Mutations in a nanobody against the McjB C-terminal domain-containing protein

The target was the microcin J25-processing protein McjB C-terminal domain-containing protein, or possibly one domain of it: MFDRKTFLLFAEAFLYLGWARILLYFPFAKISPLLGRRSMETPEVHDPSDTKTMKHIRSAIHIASRHTFWESKCLVRAIAGMKMLEKRNLHSTLYLGTGKNKNGELIAHAWLRSGSIYITGAEMMKQFVVVEKFAKSAGTDS

The starting binder was a nanobody of 113 residues: QVQLQESGGGLVQPGGSLRLSCAASGTIHNHLAWGWYRQAPGKERELVASIFIFRPPKYAESVEGRFTISRDNVKNTLYLQMNSLKPEDTAMYYCRDVLWNSWGQGTQVTVSS

Predicted structure:
Amino acid sequence: MFDRKTFLLFAEAFLYLGWARILLYFPFAKISPLLGRRSMETPEVHDPSDTKTMKHIRSAIHIASRHTFWESKCLVRAIAGMKMLEKRNLHSTLYLGTGKNKNGELIAHAWLRSGSIYITGAEMMKQFVVVEKFAKSAGTDS
Amino acid sequence: QVQLQESGGGLVQPGGSLRLSCAASGTIHNHLAWGWYRQAPGKERELVASIFIFRPPKYAESVEGRFTISRDNVKNTLYLQMNSLKPEDTAMYYCRDVLWNSWGQGTQVTVSS
């Protein structure tokens, strides 16, 4: 049983997953500025008082994403997480990586970090080489 | 879904050139990683050339210096310029988009004297 605040968080995650999926229909050059400053990282530390909020966002995206049917779920989850963190004035870094699967085929992965906590995609991140990253600062004017 | 259609294959003599095209149809213009694969008879499919966004192109060692991958964002088309073709380049060539996990139907390239 979820209380009202937990349910609203899952509903928010579901809506941002849908929004992020729609963004991927547009040229990457158009969506890239929304992800943050290219080739930059946010600090790997955060205010411990934000840890609970970060973990709740991580859980909400994980649970909500099981009810979607989009392809490329890792990038959609990372973008949704970035937006939920931004709404709460929390910094994030979105990573894009590349690798090869067992058949030698090119594969890609996206994951998201806020402070010392990985919000999405951390389980597989070691299999990939980072090729780009985006830093989204909290309350930044540039 | 993204639909990919390859063209430009054919029969060519050793030392010749071909330019393959891969047109992506629909309203989708987001190609995070896009590339060319080939499969020769009796062999496994191999990556020939790829473009990852914000990175320089990468090539298989066997085609380095002879093949050039490029893209036209206005036409939403990926190209493979193949120069100095050799008989071992004979294969079915496929276009692939990693973000949408889409493959084209393939175009045959045959290099024979």
């Amino acid at each position: 049983m979820f209380d009202r605040k937990t349910f609203l968080l899952f509903a928010e995650a579901f809506l941002y997953l849908g929004w992020a999926r729609i963004l991927l229909y547009f040229p990457f050059a158009k969506i890239s500025p929304l992800l943050g400053r290219r080739s930059m990282e946010t600090p790997e530390v955060h205010d411990p008082s934000d840890t609970k909020t970060m973990k709740h966002i991580r859980s909400a995206i994980h649970i909500a994403s099981r009810h979607t049917f989009w392809e490329s779920k890792c990038l959609v989850r990372a973008i949704a997480g970035m937006k939920m963190l931004e709404k709460r004035n929390l910094h994030s870094t979105l990573y894009l990586g590349t690798g090869k699967n067992k058949n030698g085929e090119l594969i890609a992965h996206a994951w998201l970090r806020s402070g010392s906590i990985y919000i999405t995609g951390a389980e597989m991140m070691k299999q990939f080489v980072v090729v780009e990253k985006f830093a989204k600062s909290a309350g930044t004017d540039s | 879904q993204v639909q990919l259609q390859e063209s430009g294959g054919g029969l060519v003599q050793p030392g010749g050139s071909l330019r393959l095209s891969c047109a992506a149809s629909g309203t989708i213009h987001n190609h995070l990683a896009w590339g060319w694969y080939r499969q020769a008879p009796g062999k496994e499919r191999e990556l020939v050339a790829s473009i990852f966004i914000f990175r320089p192109p990468k090539y298989a060692e066997s085609v380095e210096g002879r093949f050039t991958i490029s893209r036209d964002n206005v036409k939403n088309t990926l190209y493979l310029q193949m120069n100095s073709l050799k008989p071992e380049d004979t294969a079915m060539y496929y276009c692939r988009d990693v973000l949408w996990n889409s493959w084209g139907q393939g175009t045959q390239v045959t290099v024979s004297s």

Residues are numbered sequentially along each chain, not by an antibody scheme. All structures and outcomes here were predicted by computation, and none was measured in an experiment.

The site had two parts. On one side, the nanobody's CDR1 loop and its CDR3 residue Trp100 met a target helix bearing Arg21, Leu24 and Tyr25, and the stretch from Phe26 to Phe28 just beyond. On the other lay the target's strands, where CDR2 reached Thr98, Val131 and Phe134, while CDR3 and the framework residue Tyr37 approached the segment around target Leu106. Each mutant was made from the running best, initially this starting design, and compared with it.

1. L32R, in CDR1, made predicted binding much weaker. The binder's Leu32 had rested against target Phe28, and with arginine the nanobody could not be placed reliably. A long, charged side chain was probably a poor substitute in this hydrophobic contact. Leucine stayed.

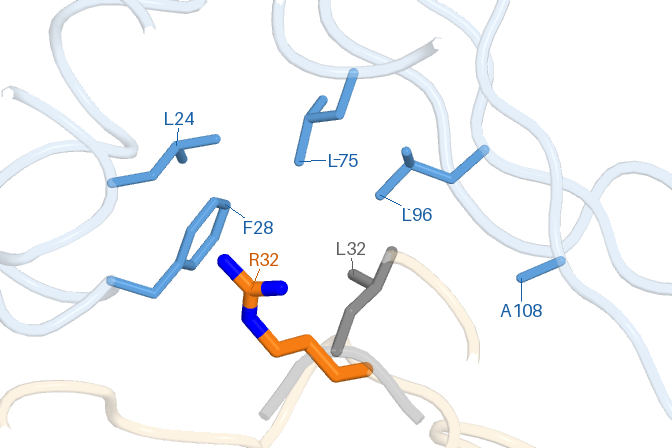
The L32R mutation, with the old side chain in gray, the new one in orange, and target Leu24, Phe28, Leu75, Leu96 and Ala108 in blue. Each close-up shows one of several predicted models, with close polar atoms joined by dashes; a bond that most other predictions lack is treated as absent in the text.

2. With S50M, in CDR2, predicted binding was weaker. The binder's serine had only grazed target Leu106, and the mutant gave no dependable structure of the complex. There may have been too little room for methionine, and the mutation was dropped.

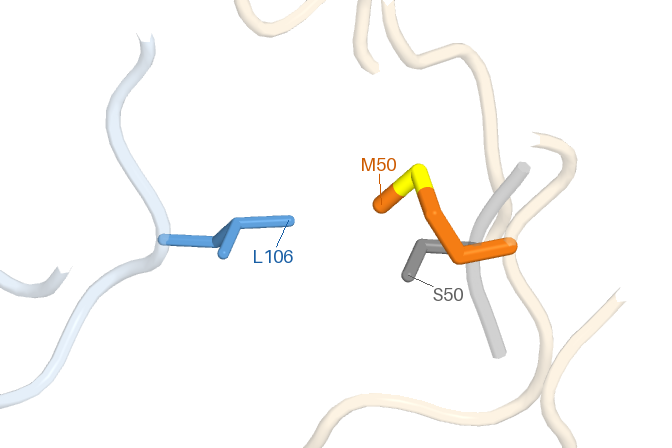
The S50M mutation, shown with target Leu106.

3. In CDR3, L99S led to weaker predicted binding. The binder's Leu99 had made only glancing contact with target Leu24 and Leu75, yet with serine the binding arrangement became uncertain. Leucine, which was retained, perhaps supplied more useful hydrophobic bulk than those light contacts suggested.

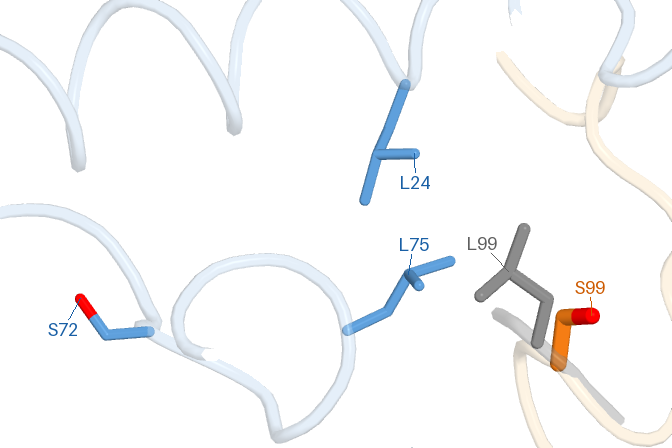
The L99S mutation, with target Leu24, Ser72 and Leu75.

4. R55G, in CDR2, left predicted binding about the same. Arginine had lain against target Val131, whereas glycine made no lasting contact. Nearby, binder Phe54 picked up target Leu96 and binder Phe52 lost target Ala108. The arginine side chain seemed dispensable, but removing it brought no advantage, so the running best stood.

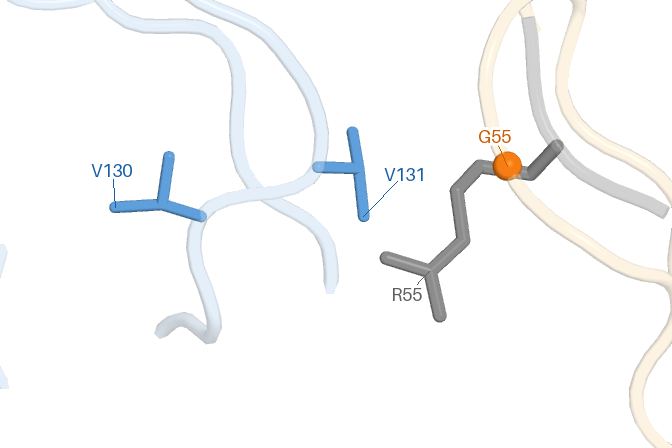
The R55G mutation, with target Val130 and Val131.

5. At the same position, R55F gave much weaker predicted binding and was discarded. Phenylalanine might have seemed a natural partner for target Val131, the arginine's contact, but no convincing complex emerged. Since glycine had been tolerated, the trouble probably came from adding a rigid ring rather than from losing the charge.

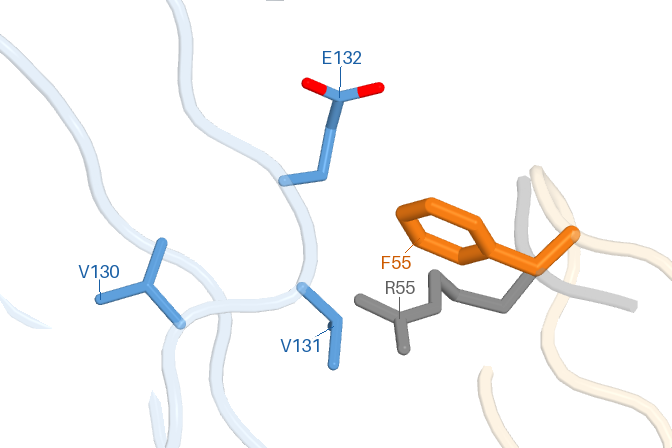
The R55F mutation, with target Val130, Val131 and Glu132.

6. F52Y added a hydroxyl to a CDR2 ring, and predicted binding weakened. The binder's Phe52 had nestled against target Thr98, Ala108 and Val131, while the mutant could not be positioned with confidence. This largely nonpolar patch may have offered the hydroxyl neither space nor a hydrogen-bond partner. Phenylalanine remained.

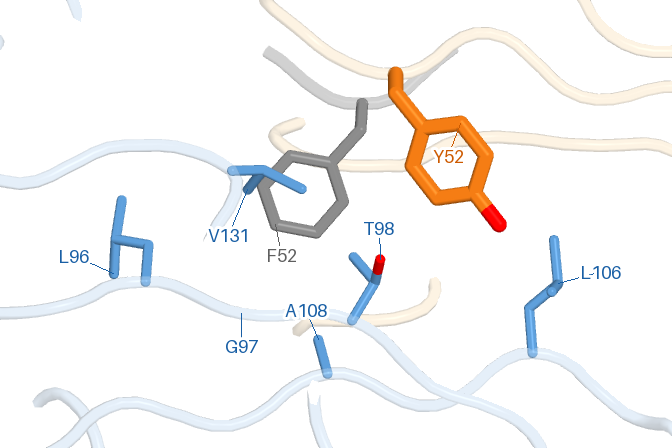
The F52Y mutation, with target residues including Thr98, Leu106, Ala108 and Val131.

7. R96K exchanged one positive residue for another in CDR3, and predicted binding strengthened. Arginine had hydrogen-bonded to the backbone of target Leu106, while lysine formed a salt bridge with target Glu105. Its compact charged tip may have fitted better beside this strand. The mutant became the running best.

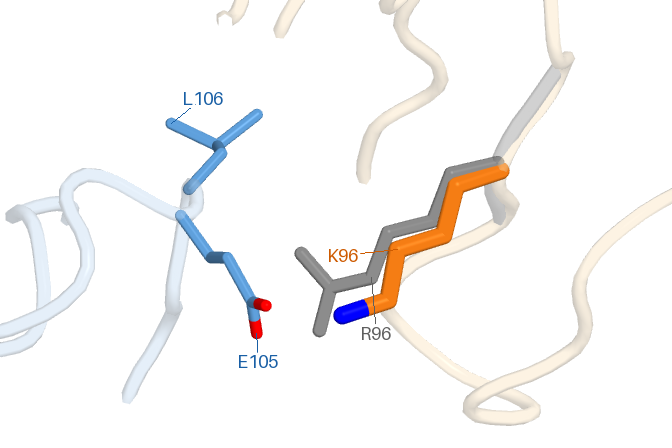
The R96K mutation, with target Glu105 and Leu106.

8. N30T, in CDR1, made predicted binding stronger and was carried forward. In the running best, Asn30 had touched target Leu24 and Phe28. Threonine kept both, reached Ile31, and hydrogen-bonded to the backbones of Leu24 and Phe26. Its neighbors adjusted too: binder Thr27 gained a hydrogen bond to target Arg21, binder Ile28 shifted from target Tyr25 to Arg21 and Leu24, and binder His29 left target Pro27. A short, branched side chain apparently seated the loop better against the helix, although the salt bridge from binder Lys96 to target Glu105 disappeared.

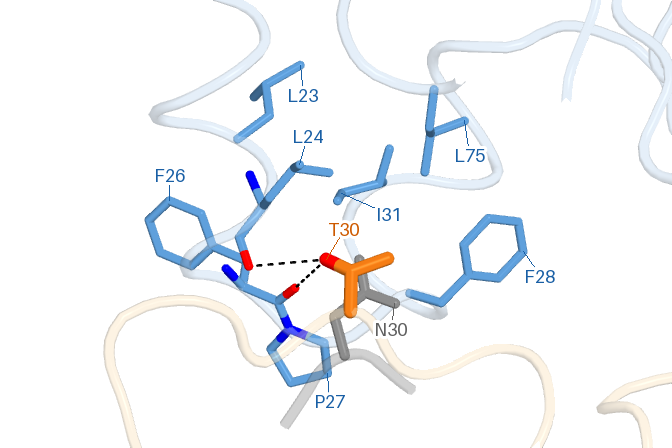
The N30T mutation, with target residues including Leu24, Phe26, Phe28 and Ile31.

9. After W100A, in CDR3, predicted binding was much weaker. The binder's tryptophan had by now spread across target Leu24, Lys73 and Leu75, and with alanine no trustworthy placement was found. A methyl group presumably could not cover the surface that the broad indole ring had buried. Tryptophan was kept.

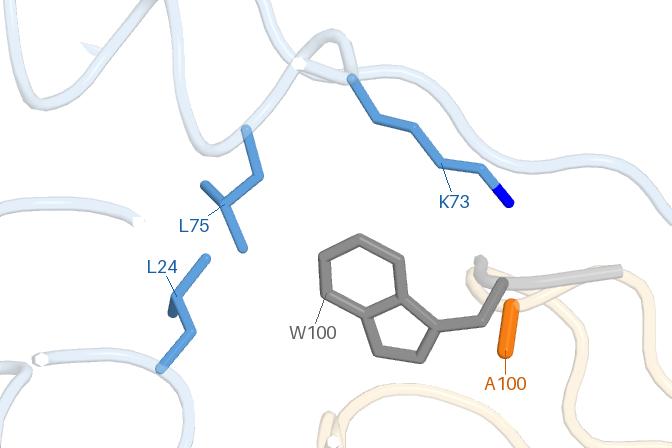
The W100A mutation, with target Leu24, Lys73 and Leu75.

10. Back in CDR1, T30V produced stronger predicted binding and a new running best. Valine retained the packing against target Leu24 and Phe28, but gave up threonine's hydrogen bonds and its contact with Ile31, so the contacts alone did not explain the gain. Valine has nearly threonine's shape, with a methyl in place of the hydroxyl, and may have been easier to bury between these hydrophobic residues.

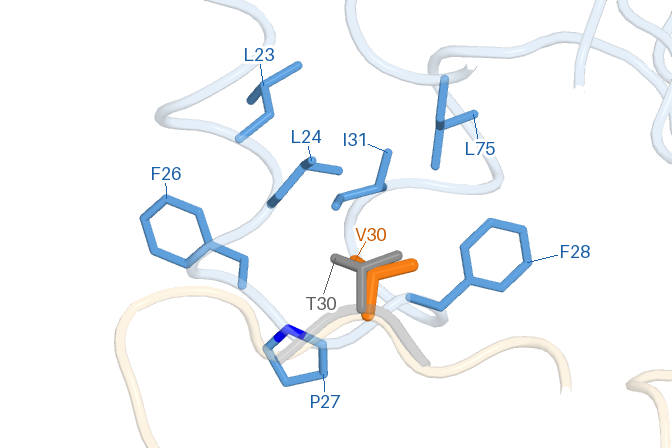
The T30V mutation, with target residues including Leu24, Phe26, Phe28 and Ile31.

11. L99M, in CDR3, made no appreciable difference to predicted binding. In the running best, Leu99 sat against target Leu75 and Ala108, and methionine held only the Ala108 contact. A flexible hydrophobic chain of similar size seemed an adequate substitute, but it was not adopted.

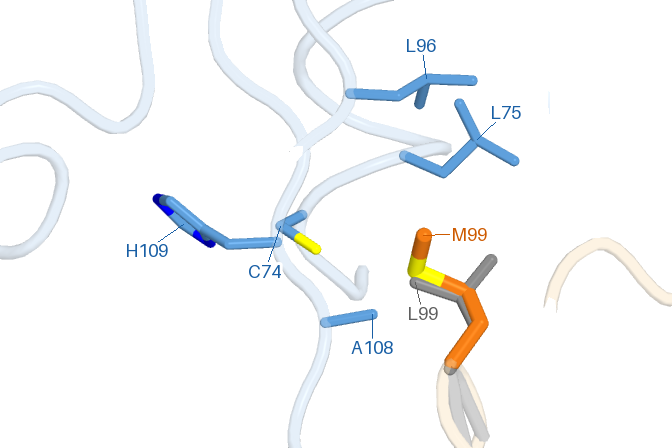
The L99M mutation, with target residues including Leu75, Leu96 and Ala108.

12. With L99I at that same position, predicted binding became much weaker, and leucine again stayed. Like methionine, isoleucine kept target Ala108 and lost Leu75, so the missing contact could not account for the difference. Isoleucine branches right next to the backbone, which may have crowded its neighbors or strained the CDR3 loop.

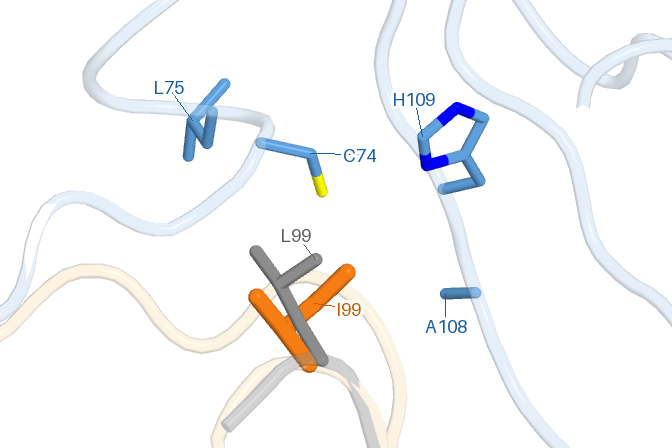
The L99I mutation, with target Cys74, Leu75, Ala108 and His109.

13. T27W, in CDR1, left predicted binding essentially unchanged. Threonine had hydrogen-bonded to target Arg21 through both backbone and side chain. Tryptophan instead bonded to the Arg21 backbone and leaned on Arg21 and Tyr25, while binder Ile28 lost touch with Arg21. Gains and losses plausibly cancelled, and threonine was retained.

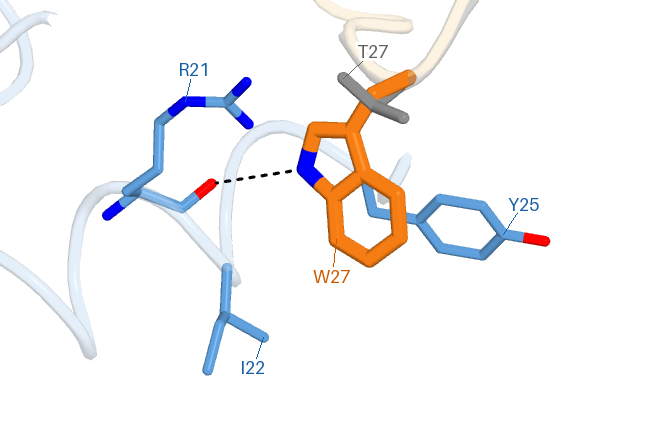
The T27W mutation, with target Arg21, Ile22 and Tyr25.

14. In CDR2, F54K resulted in much weaker predicted binding. The binder's ring had fitted among target Phe28, Arg38, Glu132 and Phe134. Lysine made a salt bridge with Glu132 and a hydrogen bond to target Ser39, but also brought its positive charge close to Arg38. The new polar contacts apparently could not repay the lost aromatic packing and the likely repulsion, so the mutant was set aside.

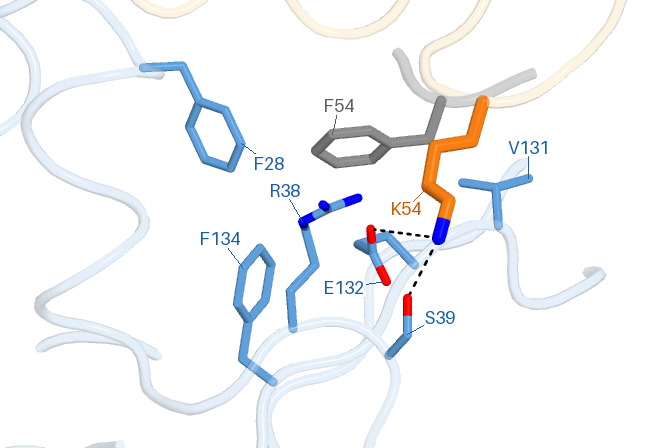
The F54K mutation, with target residues including Phe28, Arg38, Ser39, Glu132 and Phe134.

15. V30G, in CDR1, weakened predicted binding greatly. Valine had pressed against target Leu24 and Phe28, whereas glycine held no consistent contact. Binder Thr27 and Ile28 also let go of target Arg21. New packing appeared elsewhere, between binder Thr27 and target Tyr25, binder Tyr37 and target Glu105, and binder Trp100 and target Arg21, but it did not compensate. Glycine probably removed a hydrophobic anchor and loosened the loop. Valine remained.

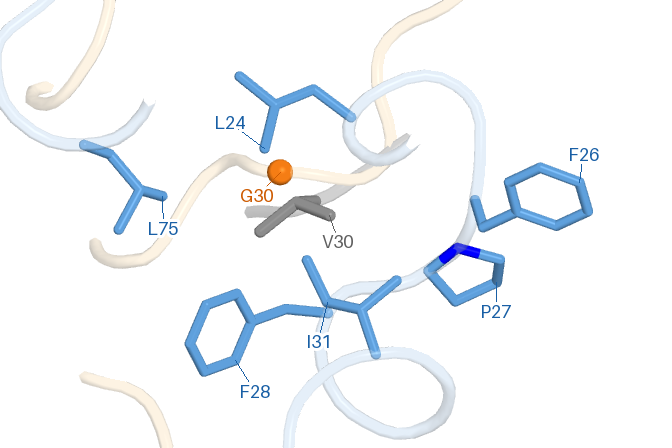
The V30G mutation, with target residues including Leu24, Phe28 and Ile31.

16. For I28F, also in CDR1, predicted binding was far weaker. Isoleucine had contacted target Arg21 and Leu24, and phenylalanine kept only Leu24. Binder Thr27 lost its hydrogen bonds to Arg21, and binder His29 lost its bond to the backbone of target Tyr25. The larger ring may have displaced the loop along the helix. Although binder Lys96 regained its salt bridge with target Glu105, the running best stood.

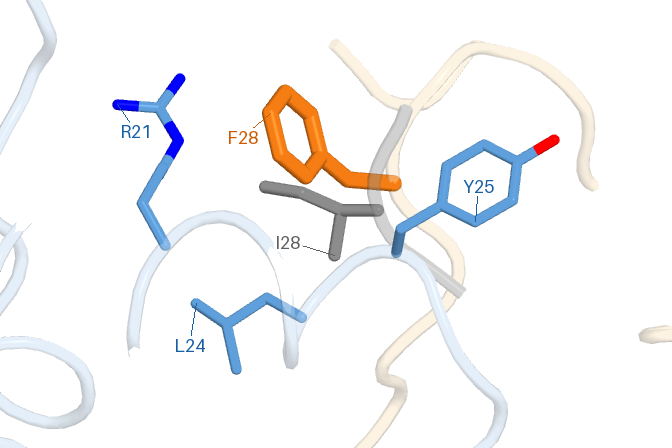
The I28F mutation, with target Arg21, Leu24 and Tyr25.

17. T27Y, in the same loop, gave much weaker predicted binding and was not kept. Tyrosine lay against target Tyr25 but lacked threonine's hydrogen bonds to Arg21. Binder Ile28 also lost target Leu24, and binder Trp100 lost target Leu75. Size alone was an unlikely cause, since the larger tryptophan had been tolerated. The difference may have been that threonine and tryptophan both stayed engaged with Arg21.

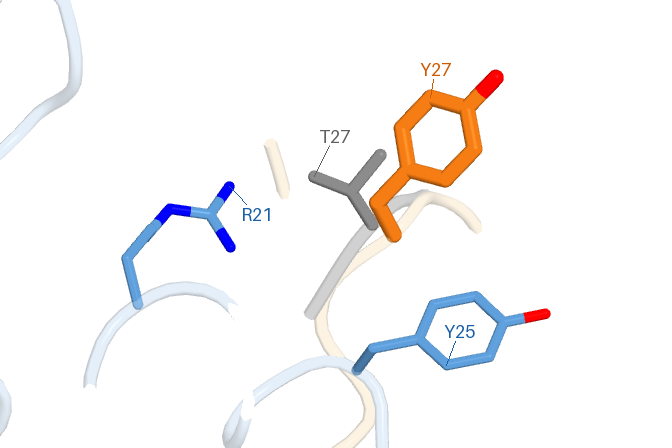
The T27Y mutation, with target Arg21 and Tyr25.

The best design overall was mutant 10, which carried R96K and N30V, the latter reached by way of threonine. Its predicted binding was much stronger than that of the starting nanobody, and its interface was modelled with confidence.

Its sequence was: QVQLQESGGGLVQPGGSLRLSCAASGTIHVHLAWGWYRQAPGKERELVASIFIFRPPKYAESVEGRFTISRDNVKNTLYLQMNSLKPEDTAMYYCKDVLWNSWGQGTQVTVSS

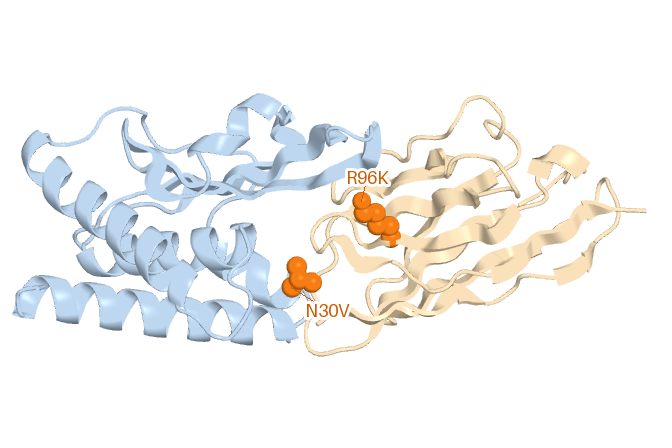
The whole final complex, with the target in pale blue, the binder in pale orange, and the side chains that differ from the start as orange spheres.

What did this target want from a binder? Along the helix, the predictions favored a closely fitted CDR1 with a compact hydrophobic residue at position 30 against target Leu24 and Phe28. Valine did better there than threonine, and threonine better than asparagine. They also favored isoleucine over phenylalanine at binder position 28, and a residue at 27 that hydrogen-bonded to target Arg21.

Elsewhere, the predictions favored keeping the binder's hydrophobic side chains: Leu32 against target Phe28 and Leu96, Phe52 against Thr98 and Leu106, Phe54 among Phe28, Arg38, Glu132 and Phe134, and Trp100 across Leu24, Lys73 and Leu75. Binder position 99 suited leucine or methionine. At binder position 96, lysine was preferred to arginine, though its salt bridge came and went, and in the final complex it joined binder Tyr37 in hydrogen-bonding to the backbone of target Leu106.

The predictions disfavored positive charge at binder positions 32 and 54, very small side chains at 30, 99 and 100, and isoleucine at 99. They also went against methionine at 50, phenylalanine at 55, and tyrosine at 27 or 52. On this surface, well-fitted hydrophobic packing generally appeared to matter more than an extra hydrogen bond or salt bridge.